# Editing an antibody against a Brevibacterium acetyltransferase

The target is a Brevibacterium acetyltransferase (GNAT) family protein: MLRPFLAQTVNWSIDSPPLSDAQIAADDVLAGYLDGWGRPGDTGVVILDEEEQAVGAAWVRLPHDGWRGLGWAGDQIPELRIAVDPAAQGNGYGTHLLRAVLDLLRLSGRGSVSLAVHELNTAGEFFAANGFVIAGREGGADILLRSI

The starting antibody Fv, numbered sequentially along its heavy (H:) and light (L:) chains, is: VH: DVQLQESGPSLVKPSQTLSLTCSVTGDSITNRVWSWIRKFPGNRLEYMGFVVSEEDAFYNPSLKSRISITRDTSKNQYYLDLNSVTTEDTATYYCANAQGEYWGQGTLVTVSA VL: DIVLTQSPATLSVTPGNSVSLSCRASQSVSYLLHWYQQKSHESPRLLIKYVSTLESGIPSRFSGSGSGTDFTLSINSVETEDFGMYFCQQHFQFIPTFGGGTKLEIK

The predicted pose of the binder on its target:
Amino acid sequence: MLRPFLAQTVNWSIDSPPLSDAQIAADDVLAGYLDGWGRPGDTGVVILDEEEQAVGAAWVRLPHDGWRGLGWAGDQIPELRIAVDPAAQGNGYGTHLLRAVLDLLRLSGRGSVSLAVHELNTAGEFFAANGFVIAGREGGADILLRSI
Amino acid sequence: DVQLQESGPSLVKPSQTLSLTCSVTGDSITNRVWSWIRKFPGNRLEYMGFVVSEEDAFYNPSLKSRISITRDTSKNQYYLDLNSVTTEDTATYYCANAQGEYWGQGTLVTVSA
Amino acid sequence: DIVLTQSPATLSVTPGNSVSLSCRASQSVSYLLHWYQQKSHESPRLLIKYVSTLESGIPSRFSGSGSGTDFTLSINSVETEDFGMYFCQQHFQFIPTFGGGTKLEIK
């Protein structure tokens, strides 16, 4: 269910050759965002359009078993991935997804969340408008943090 | 209109704990990331750390064994505790949001016998 | 730690002239470089974020440039209210560091 949206978060730039599903699965860092889904701390939401088609998703995962995501900020801080289909963008779905996953995190007792955004990715403006701050930079990506 | 105000002692004896409060008005403390910064005599600025939640805070490695930054959402305040102070901790202490958009007025703390 | 070296330490200028303040990082900080002003008895004030973006309310005579390790704050036609301390700050690391500052003073 979430694999197409993971691919969208990886292949955010139309100016770069996309990674295939097989290439994503072979990359331990990228694959770790979904591999073995159902661990403690895993939660996510999918948003549907008026035709009840899945047009976006947001999910979080804690670091586990030596795995760290691109946006790691600490072993107790869940890392977020979020995507909306390009054709569905501009309809507020990203804001709804973020609000919903933040509510789930709050209900589960989490106080913060992180994510990675490539410095050239204009989605960084969306996150800044929604209370995320740049906390540093690793491997070509900005690491963003948000209080919940 | 976000406003920050430091409060706490202006004089602390060596080996004691320096404890400061930042009171935030005009926004909920849960909406931002909050920091403590100090300015030594001679105009050197040091970023001490920031707090994201009750569980998550990040500290300057030079202070990590002595520093704690915490928040209290019910009072809309966050705090600095700096243990085992010496005269070298004499500085003006500022609270600010992590991006540096809003600053308190600063409070001078002198560490002296 | 990333060390930021500002030069000159003190810069004396007659109002109306233009100046440039230098900040050099010990390693690349990418675009995560900010500039602050602090006048006597005031709190620091964010002037420029991300190398070249003016903070809201900052006069257009301030500008920033540079990349990687070398950064410049420029003040076109210095006014009397501009005298004070100027600091660069990197946020490439989770805990930012500041430069040692440049004092801008009347000649």

All structures and binding effects here are computed predictions, not measurements.

## Mutant 1

Q: H:Ser53 touches target Gly111, and L:Tyr31 hydrogen-bonds to target Asp142. H:Phe58 and L:Phe94 cover nonpolar target residues, including Ala73, Ile77 and Ile143. Should I expect H:S53T/H:F58E/L:Y31P/L:F94L to leave binding intact, or change it?

A: Change it, much for the worse, in the prediction. No reliable pose emerges. Removing three aromatic rings probably costs packing, though no single edit can be blamed.

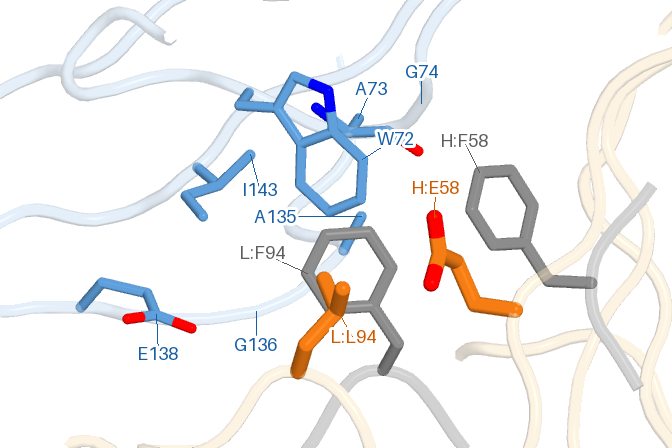
L:F94L/H:F58E near target Ala73 and Ile143, with old side chains gray, new ones orange and target residues blue. Throughout, dashed lines are the polar contacts of just the one model drawn; the description keeps to bonds found in a majority of the models.

## Mutant 2

Q: L:Phe94 rests against target Ala73, Ala135, Gly136 and Ile143. How would you characterise the impact of L:F94H on the bound state?

A: The modelled bound state is greatly destabilised, and its geometry becomes uncertain. Histidine keeps a ring but is smaller and more polar, which probably suits this greasy patch poorly.

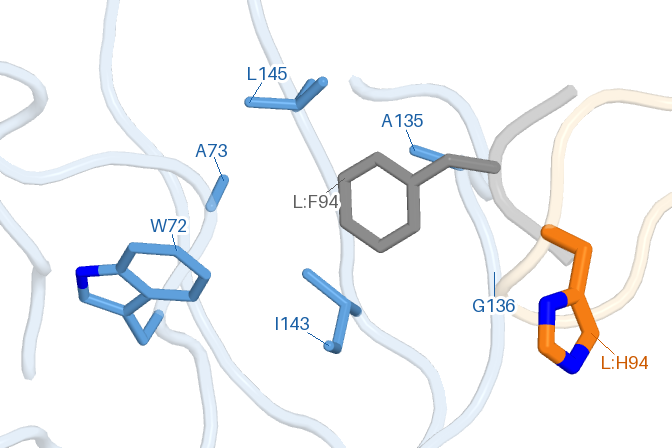
L:F94H overlaid on the parent's pose, near target Ala73, Ala135 and Ile143.

## Mutant 3

Q: H:Gln99 contacts target Val133, while L:Gln93 grazes target Ala135 and Gly136. What does H:Q99E/L:Q93R mean for target engagement?

A: Stronger engagement is predicted, and this becomes the parent. H:Glu99 still contacts target Val133, L:Arg93 brushes target Ala135 and Arg137, and L:Tyr31 leaves target Glu119. These contacts do not explain the gain.

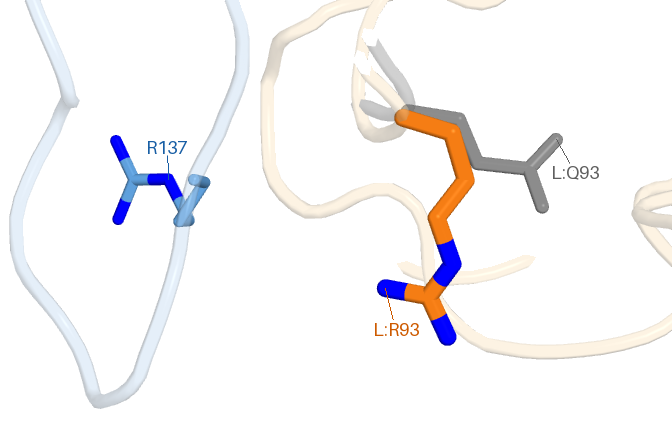
L:Q93R beside target Arg137.

## Mutant 4

Q: H:Ala98, in CDR-H3, makes no lasting target contact. With H:A98F, is binding tightened or loosened?

A: Tightened, by the look of the model, so the edit joins the parent. The ring lies against target Val133 and Ala135, while several light-chain contacts shift. Burying more of this nonpolar strand surface is the likely benefit.

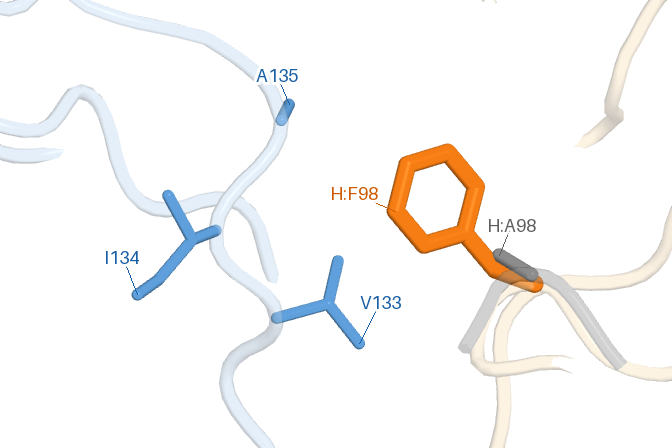
H:A98F beside target Val133, Ile134 and Ala135.

## Mutant 5

Q: H:Glu55 skims target Gln76, Gly109 and Gly111. L:His91 packs against target Ile134 and hydrogen-bonds to its backbone. Good or bad for binding: H:E55R/L:H91N?

A: Neither, as computed, so the parent stays. H:Arg55 hydrogen-bonds to the backbone of target Gly109, while L:Asn91 keeps its bond but loses the packing. The changes may cancel, or both may matter little.

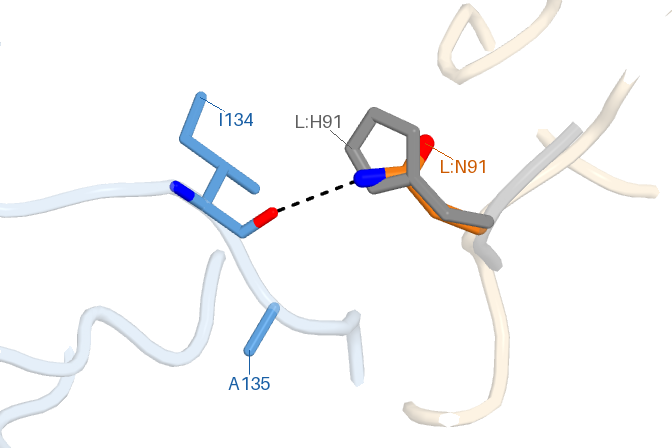
L:H91N beside target Ile134 and Ala135.

## Mutant 6

Q: H:Phe58 covers target Ala73, Ile77 and Leu145, and L:Tyr31 contacts target Arg137 and Asp142. Should I expect H:F58I/L:Y31E to change binding?

A: Yes, expect a change for the worse. H:Ile58 only grazes target Ala73. L:Glu31 forms a salt bridge with target Arg137 but approaches the negative target Glu119. Lost packing and repulsion may both contribute.

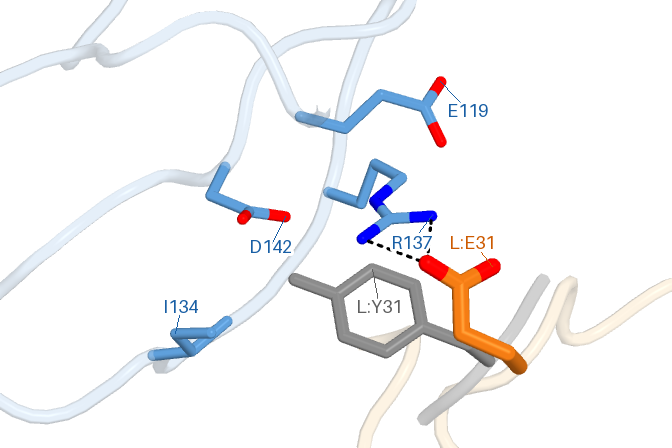
L:Y31E among target Glu119, Arg137 and Asp142.

## Mutant 7

Q: H:Thr30 and H:Val52 make backbone hydrogen bonds to target Ser147, H:Phe50 touches target Leu145, and H:Phe98 covers target Val133 and Ala135. How does H:T30F/H:F50Y/H:V52Y/H:F98L affect the bound state?

A: It is predicted to be severely destabilised. The antibody has no dependable placement, so crowding near target Ser147 by the larger side chains is only a guess.

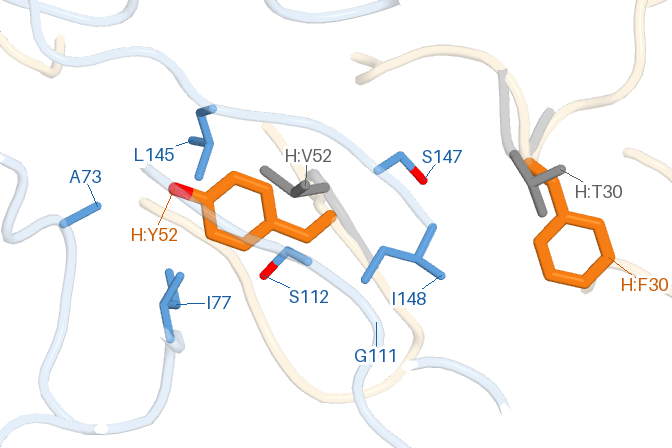
H:V52Y/H:T30F overlaid on the parent's pose, near target Ser112, Leu145 and Ser147.

## Mutant 8

Q: H:Ser53 meets target Gly111, H:Asp56 bonds to target Gln76 and Ser112, L:Tyr50 touches target Ile134, and L:Phe94 occupies its nonpolar patch. Can you predict the consequence of H:S53R/H:D56V/L:Y50G/L:F94D for engagement?

A: Far weaker engagement is expected, with no clear pose. Putting a charge at L:94 is a plausible culprit, given mutant 2, but the other edits could also hurt.

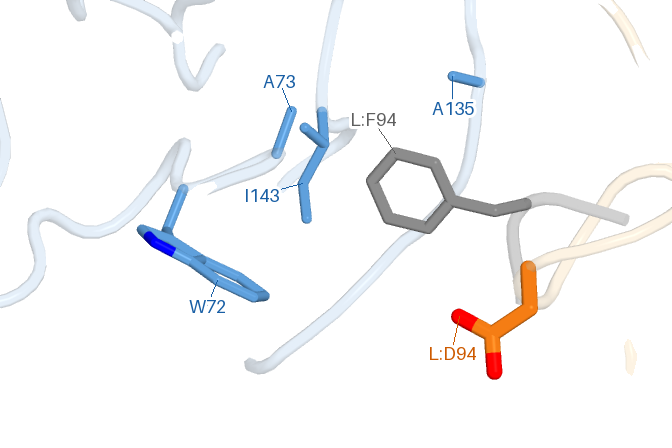
L:F94D overlaid on the parent's pose, near target Trp72, Ala73 and Ile143.

## Mutant 9

Q: H:Glu55 lies loosely near target Gly109 and Gly111, and L:Tyr50 leans on target Ile134. With H:E55Y/L:Y50M, is binding tightened or loosened?

A: Seemingly neither, in the model, and the parent is kept. H:Tyr55 and L:Met50 only brush those same residues, suggesting that both positions are fairly tolerant.

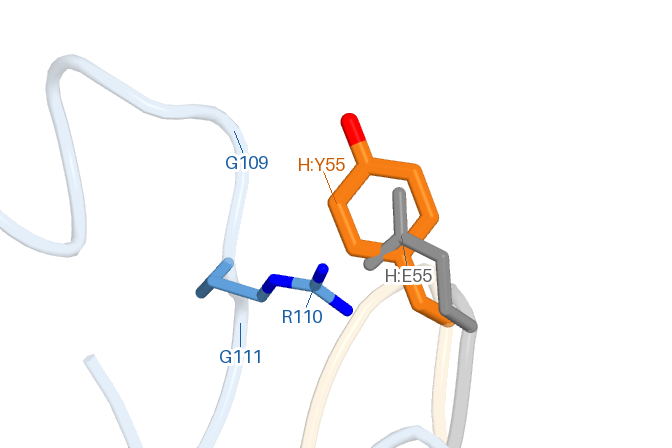
H:E55Y beside target Gly109, Arg110 and Gly111.

## Mutant 10

Q: H:Asp56 hydrogen-bonds to target Gln76 and Ser112 and sits against target Ile77. Good or bad for binding: H:D56R?

A: Very bad, according to the prediction, which finds no convincing pose. Arginine's length, its positive charge or both probably disrupt a site that fits a short polar group.

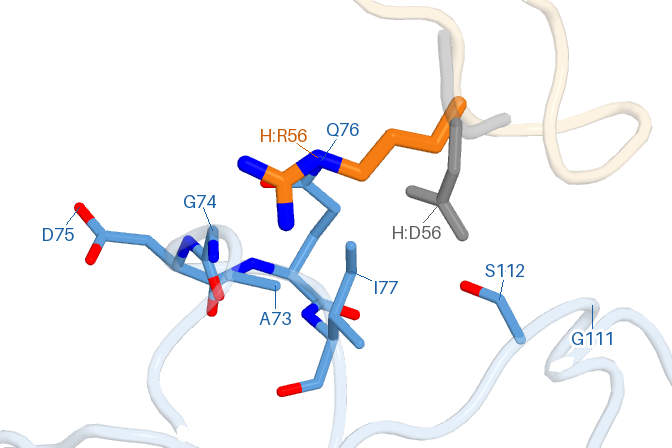
H:D56R overlaid on the parent's pose, near target Gln76, Ile77 and Ser112.

## Mutant 11

Q: H:Val52 contacts target Ser112 and Ser147, while H:Phe98 covers target Val133 and Ala135. Should I expect H:V52I/H:F98G to leave binding intact?

A: No, predicted binding is far worse. H:Ile52 adds contacts with target Leu145 and Arg146, but H:Gly98 loses touch with the target, and packing by H:Val33, L:Leu32 and L:His91 diminishes. Mutant 4 makes the missing ring the likelier cause.

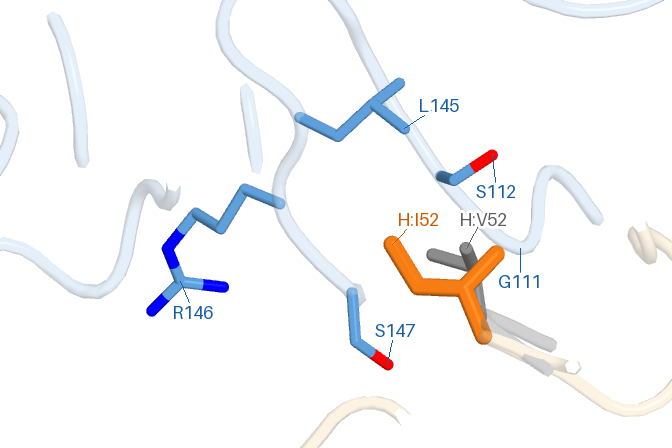
H:V52I beside target Ser112, Leu145, Arg146 and Ser147.

## Mutant 12

Q: L:Tyr50 touches target Ile134. L:Phe94 covers its patch and shares a backbone hydrogen bond with target Ala135. How would you characterise the impact of L:Y50R/L:F94S?

A: The computed bound state is destabilised. Both new residues scarcely reach the target, and L:His91 releases target Ile134. Serine is probably too small and polar to replace the ring, although the arginine may contribute.

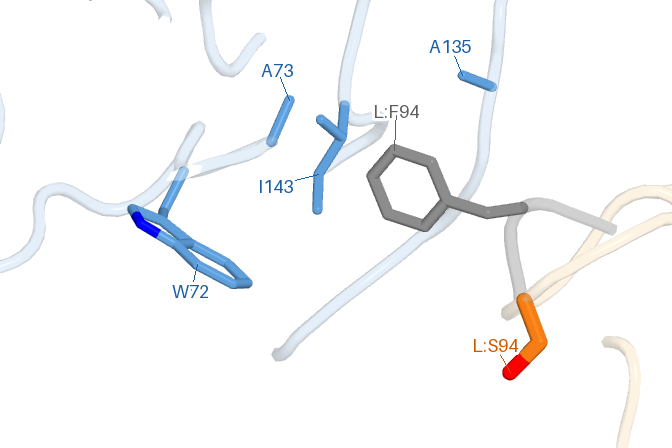
L:F94S near target Ala73, Ala135 and Ile143.

## Mutant 13

Q: H:Ser53 meets target Gly111, L:Ser30 and L:Leu32 contact target Arg137, and L:Tyr50 touches target Ile134. What follows for engagement from H:S53D/L:S30K/L:L32R/L:Y50M?

A: Much weaker engagement is predicted. L:Lys30 and L:Arg32 form salt bridges with target Glu119 and Asp142, respectively, but both approach the positive target Arg137. H:Asp53 takes over the bond from H:Asp56 to target Ser112, and L:Met50 loses contact. Repulsion and lost packing may outweigh the bridges.

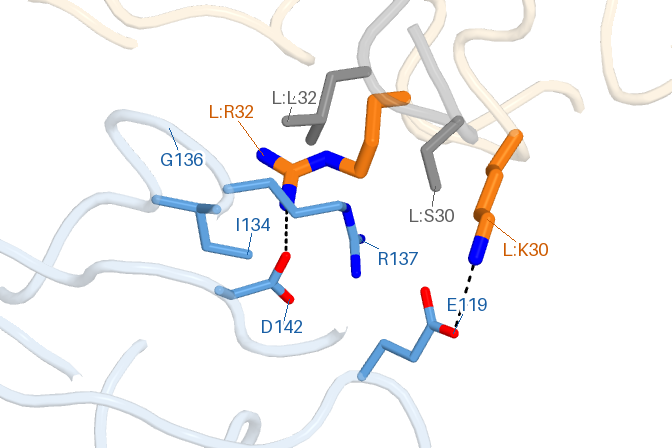
L:L32R/L:S30K among target Glu119, Arg137 and Asp142.

## Mutant 14

Q: H:Asp56 contacts target Gln76, Ile77 and Ser112. With H:D56N, is binding tightened or loosened?

A: Neither, by the look of the prediction, so aspartate stays. Asparagine loses the bond to target Gln76 but keeps the other contacts. Size and hydrogen bonding seem to matter more here than negative charge.

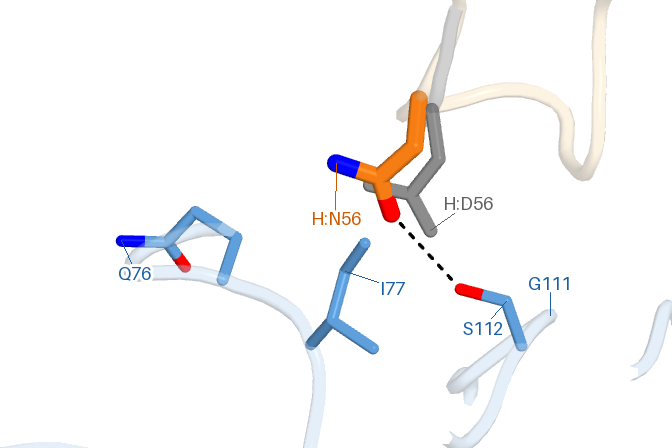
H:D56N beside target Gln76, Ile77 and Ser112.

## Mutant 15

Q: H:Thr30, H:Ser53, H:Glu99 and L:Phe92 contact target Ser147, Gly111, Val133 and Arg137, respectively. Good or bad for binding: H:T30H/H:S53N/H:E99V/L:F92T?

A: Bad, as modelled. H:His30 adds a hydrogen bond to target Ile148, H:Asn53 bonds to target Gly111 and Ser112, and H:Val99 keeps its contact. However, H:Val52 and H:Arg71 lose their bonds to target Ser147, and L:Thr92 lacks the ring's packing. The losses apparently dominate.

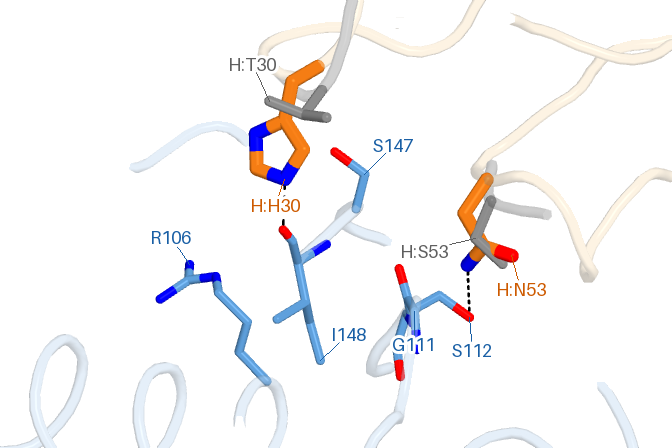
H:T30H/H:S53N near target Gly111, Ser112, Ser147 and Ile148.

## Mutant 16

Q: H:Val33 touches target Val133 and L:His91 holds target Ile134, while H:Ala57 and L:Pro96 lack persistent target contacts. Should I expect H:V33L/H:A57T/L:H91N/L:P96A to change binding?

A: Yes, expect a change for the better, and all four edits enter the parent. H:Leu33 switches to target Leu145 and Arg146, L:Asn91 keeps the backbone bond, and the other two remain out of contact. Leucine's longer reach is a plausible reason, but no mutant isolates it.

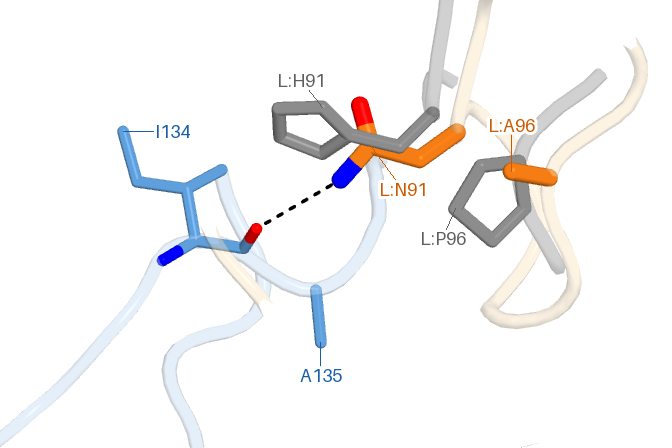
L:H91N/L:P96A with target Ile134 and Ala135.

## Mutant 17

Q: L:Tyr31 lies against target Glu119, Arg137 and Asp142, hydrogen-bonding to the last. How does L:Y31D affect the bound state?

A: The predicted bound state is essentially unaltered, so tyrosine stays. A salt bridge with target Arg137 may offset lost packing and repulsion from target Glu119. This hints that H:F58I was the costlier edit in mutant 6.

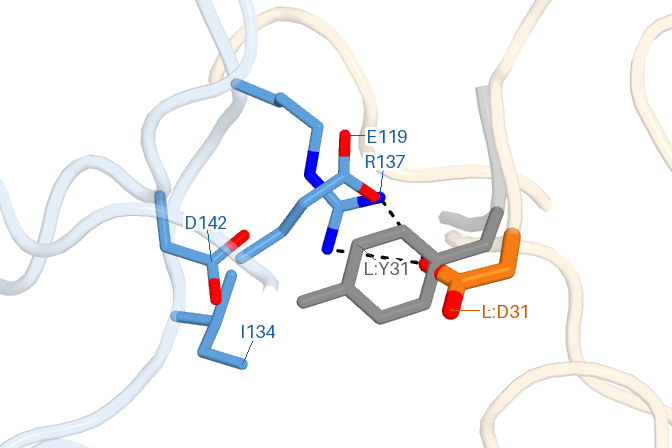
L:Y31D among target Glu119, Arg137 and Asp142.

## What this target wants

The best design is mutant 16, predicted to bind far better than the start. It carries H:V33L/H:A57T/H:A98F/H:Q99E/L:H91N/L:Q93R/L:P96A: VH: DVQLQESGPSLVKPSQTLSLTCSVTGDSITNRLWSWIRKFPGNRLEYMGFVVSEEDTFYNPSLKSRISITRDTSKNQYYLDLNSVTTEDTATYYCANFEGEYWGQGTLVTVSA VL: DIVLTQSPATLSVTPGNSVSLSCRASQSVSYLLHWYQQKSHESPRLLIKYVSTLESGIPSRFSGSGSGTDFTLSINSVETEDFGMYFCQQNFRFIATFGGGTKLEIK

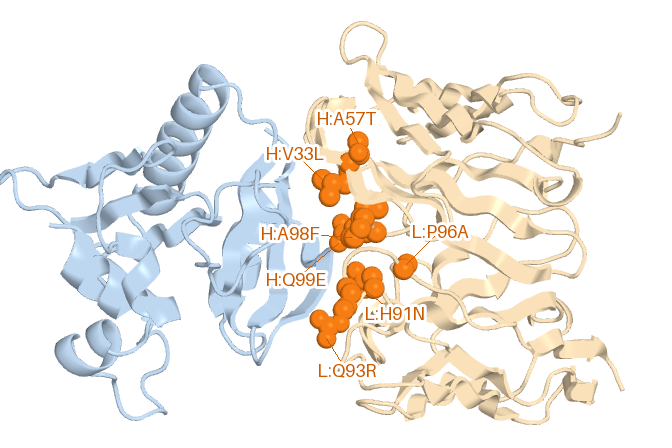
The final complex, with the target pale blue, the binder pale orange and changed side chains as orange spheres.

The predictions favor hydrophobic cover over the target's strands and neighbouring loop. That means phenylalanine at H:98 for target Val133 and Ala135, at L:94 for target Ala73 and Ile143, and probably at H:58 for target Ile77. H:Leu33, H:Phe50 and H:Val52 surround target Leu145.

They also favor a short polar residue, aspartate or asparagine, at H:56 beside target Ser112. The best model keeps hydrogen bonds from H:Val52 and H:Arg71 to target Ser147, and from CDR-L3 to the backbone of target Ile134, Ala135 and Arg137. Its L:Arg93 pairs with target Glu138.

H:55 appears tolerant. The predictions argue against small or polar replacements for the key rings, arginine at H:56 and, less certainly, positive charges near target Arg137 or bulky rings near target Ser147.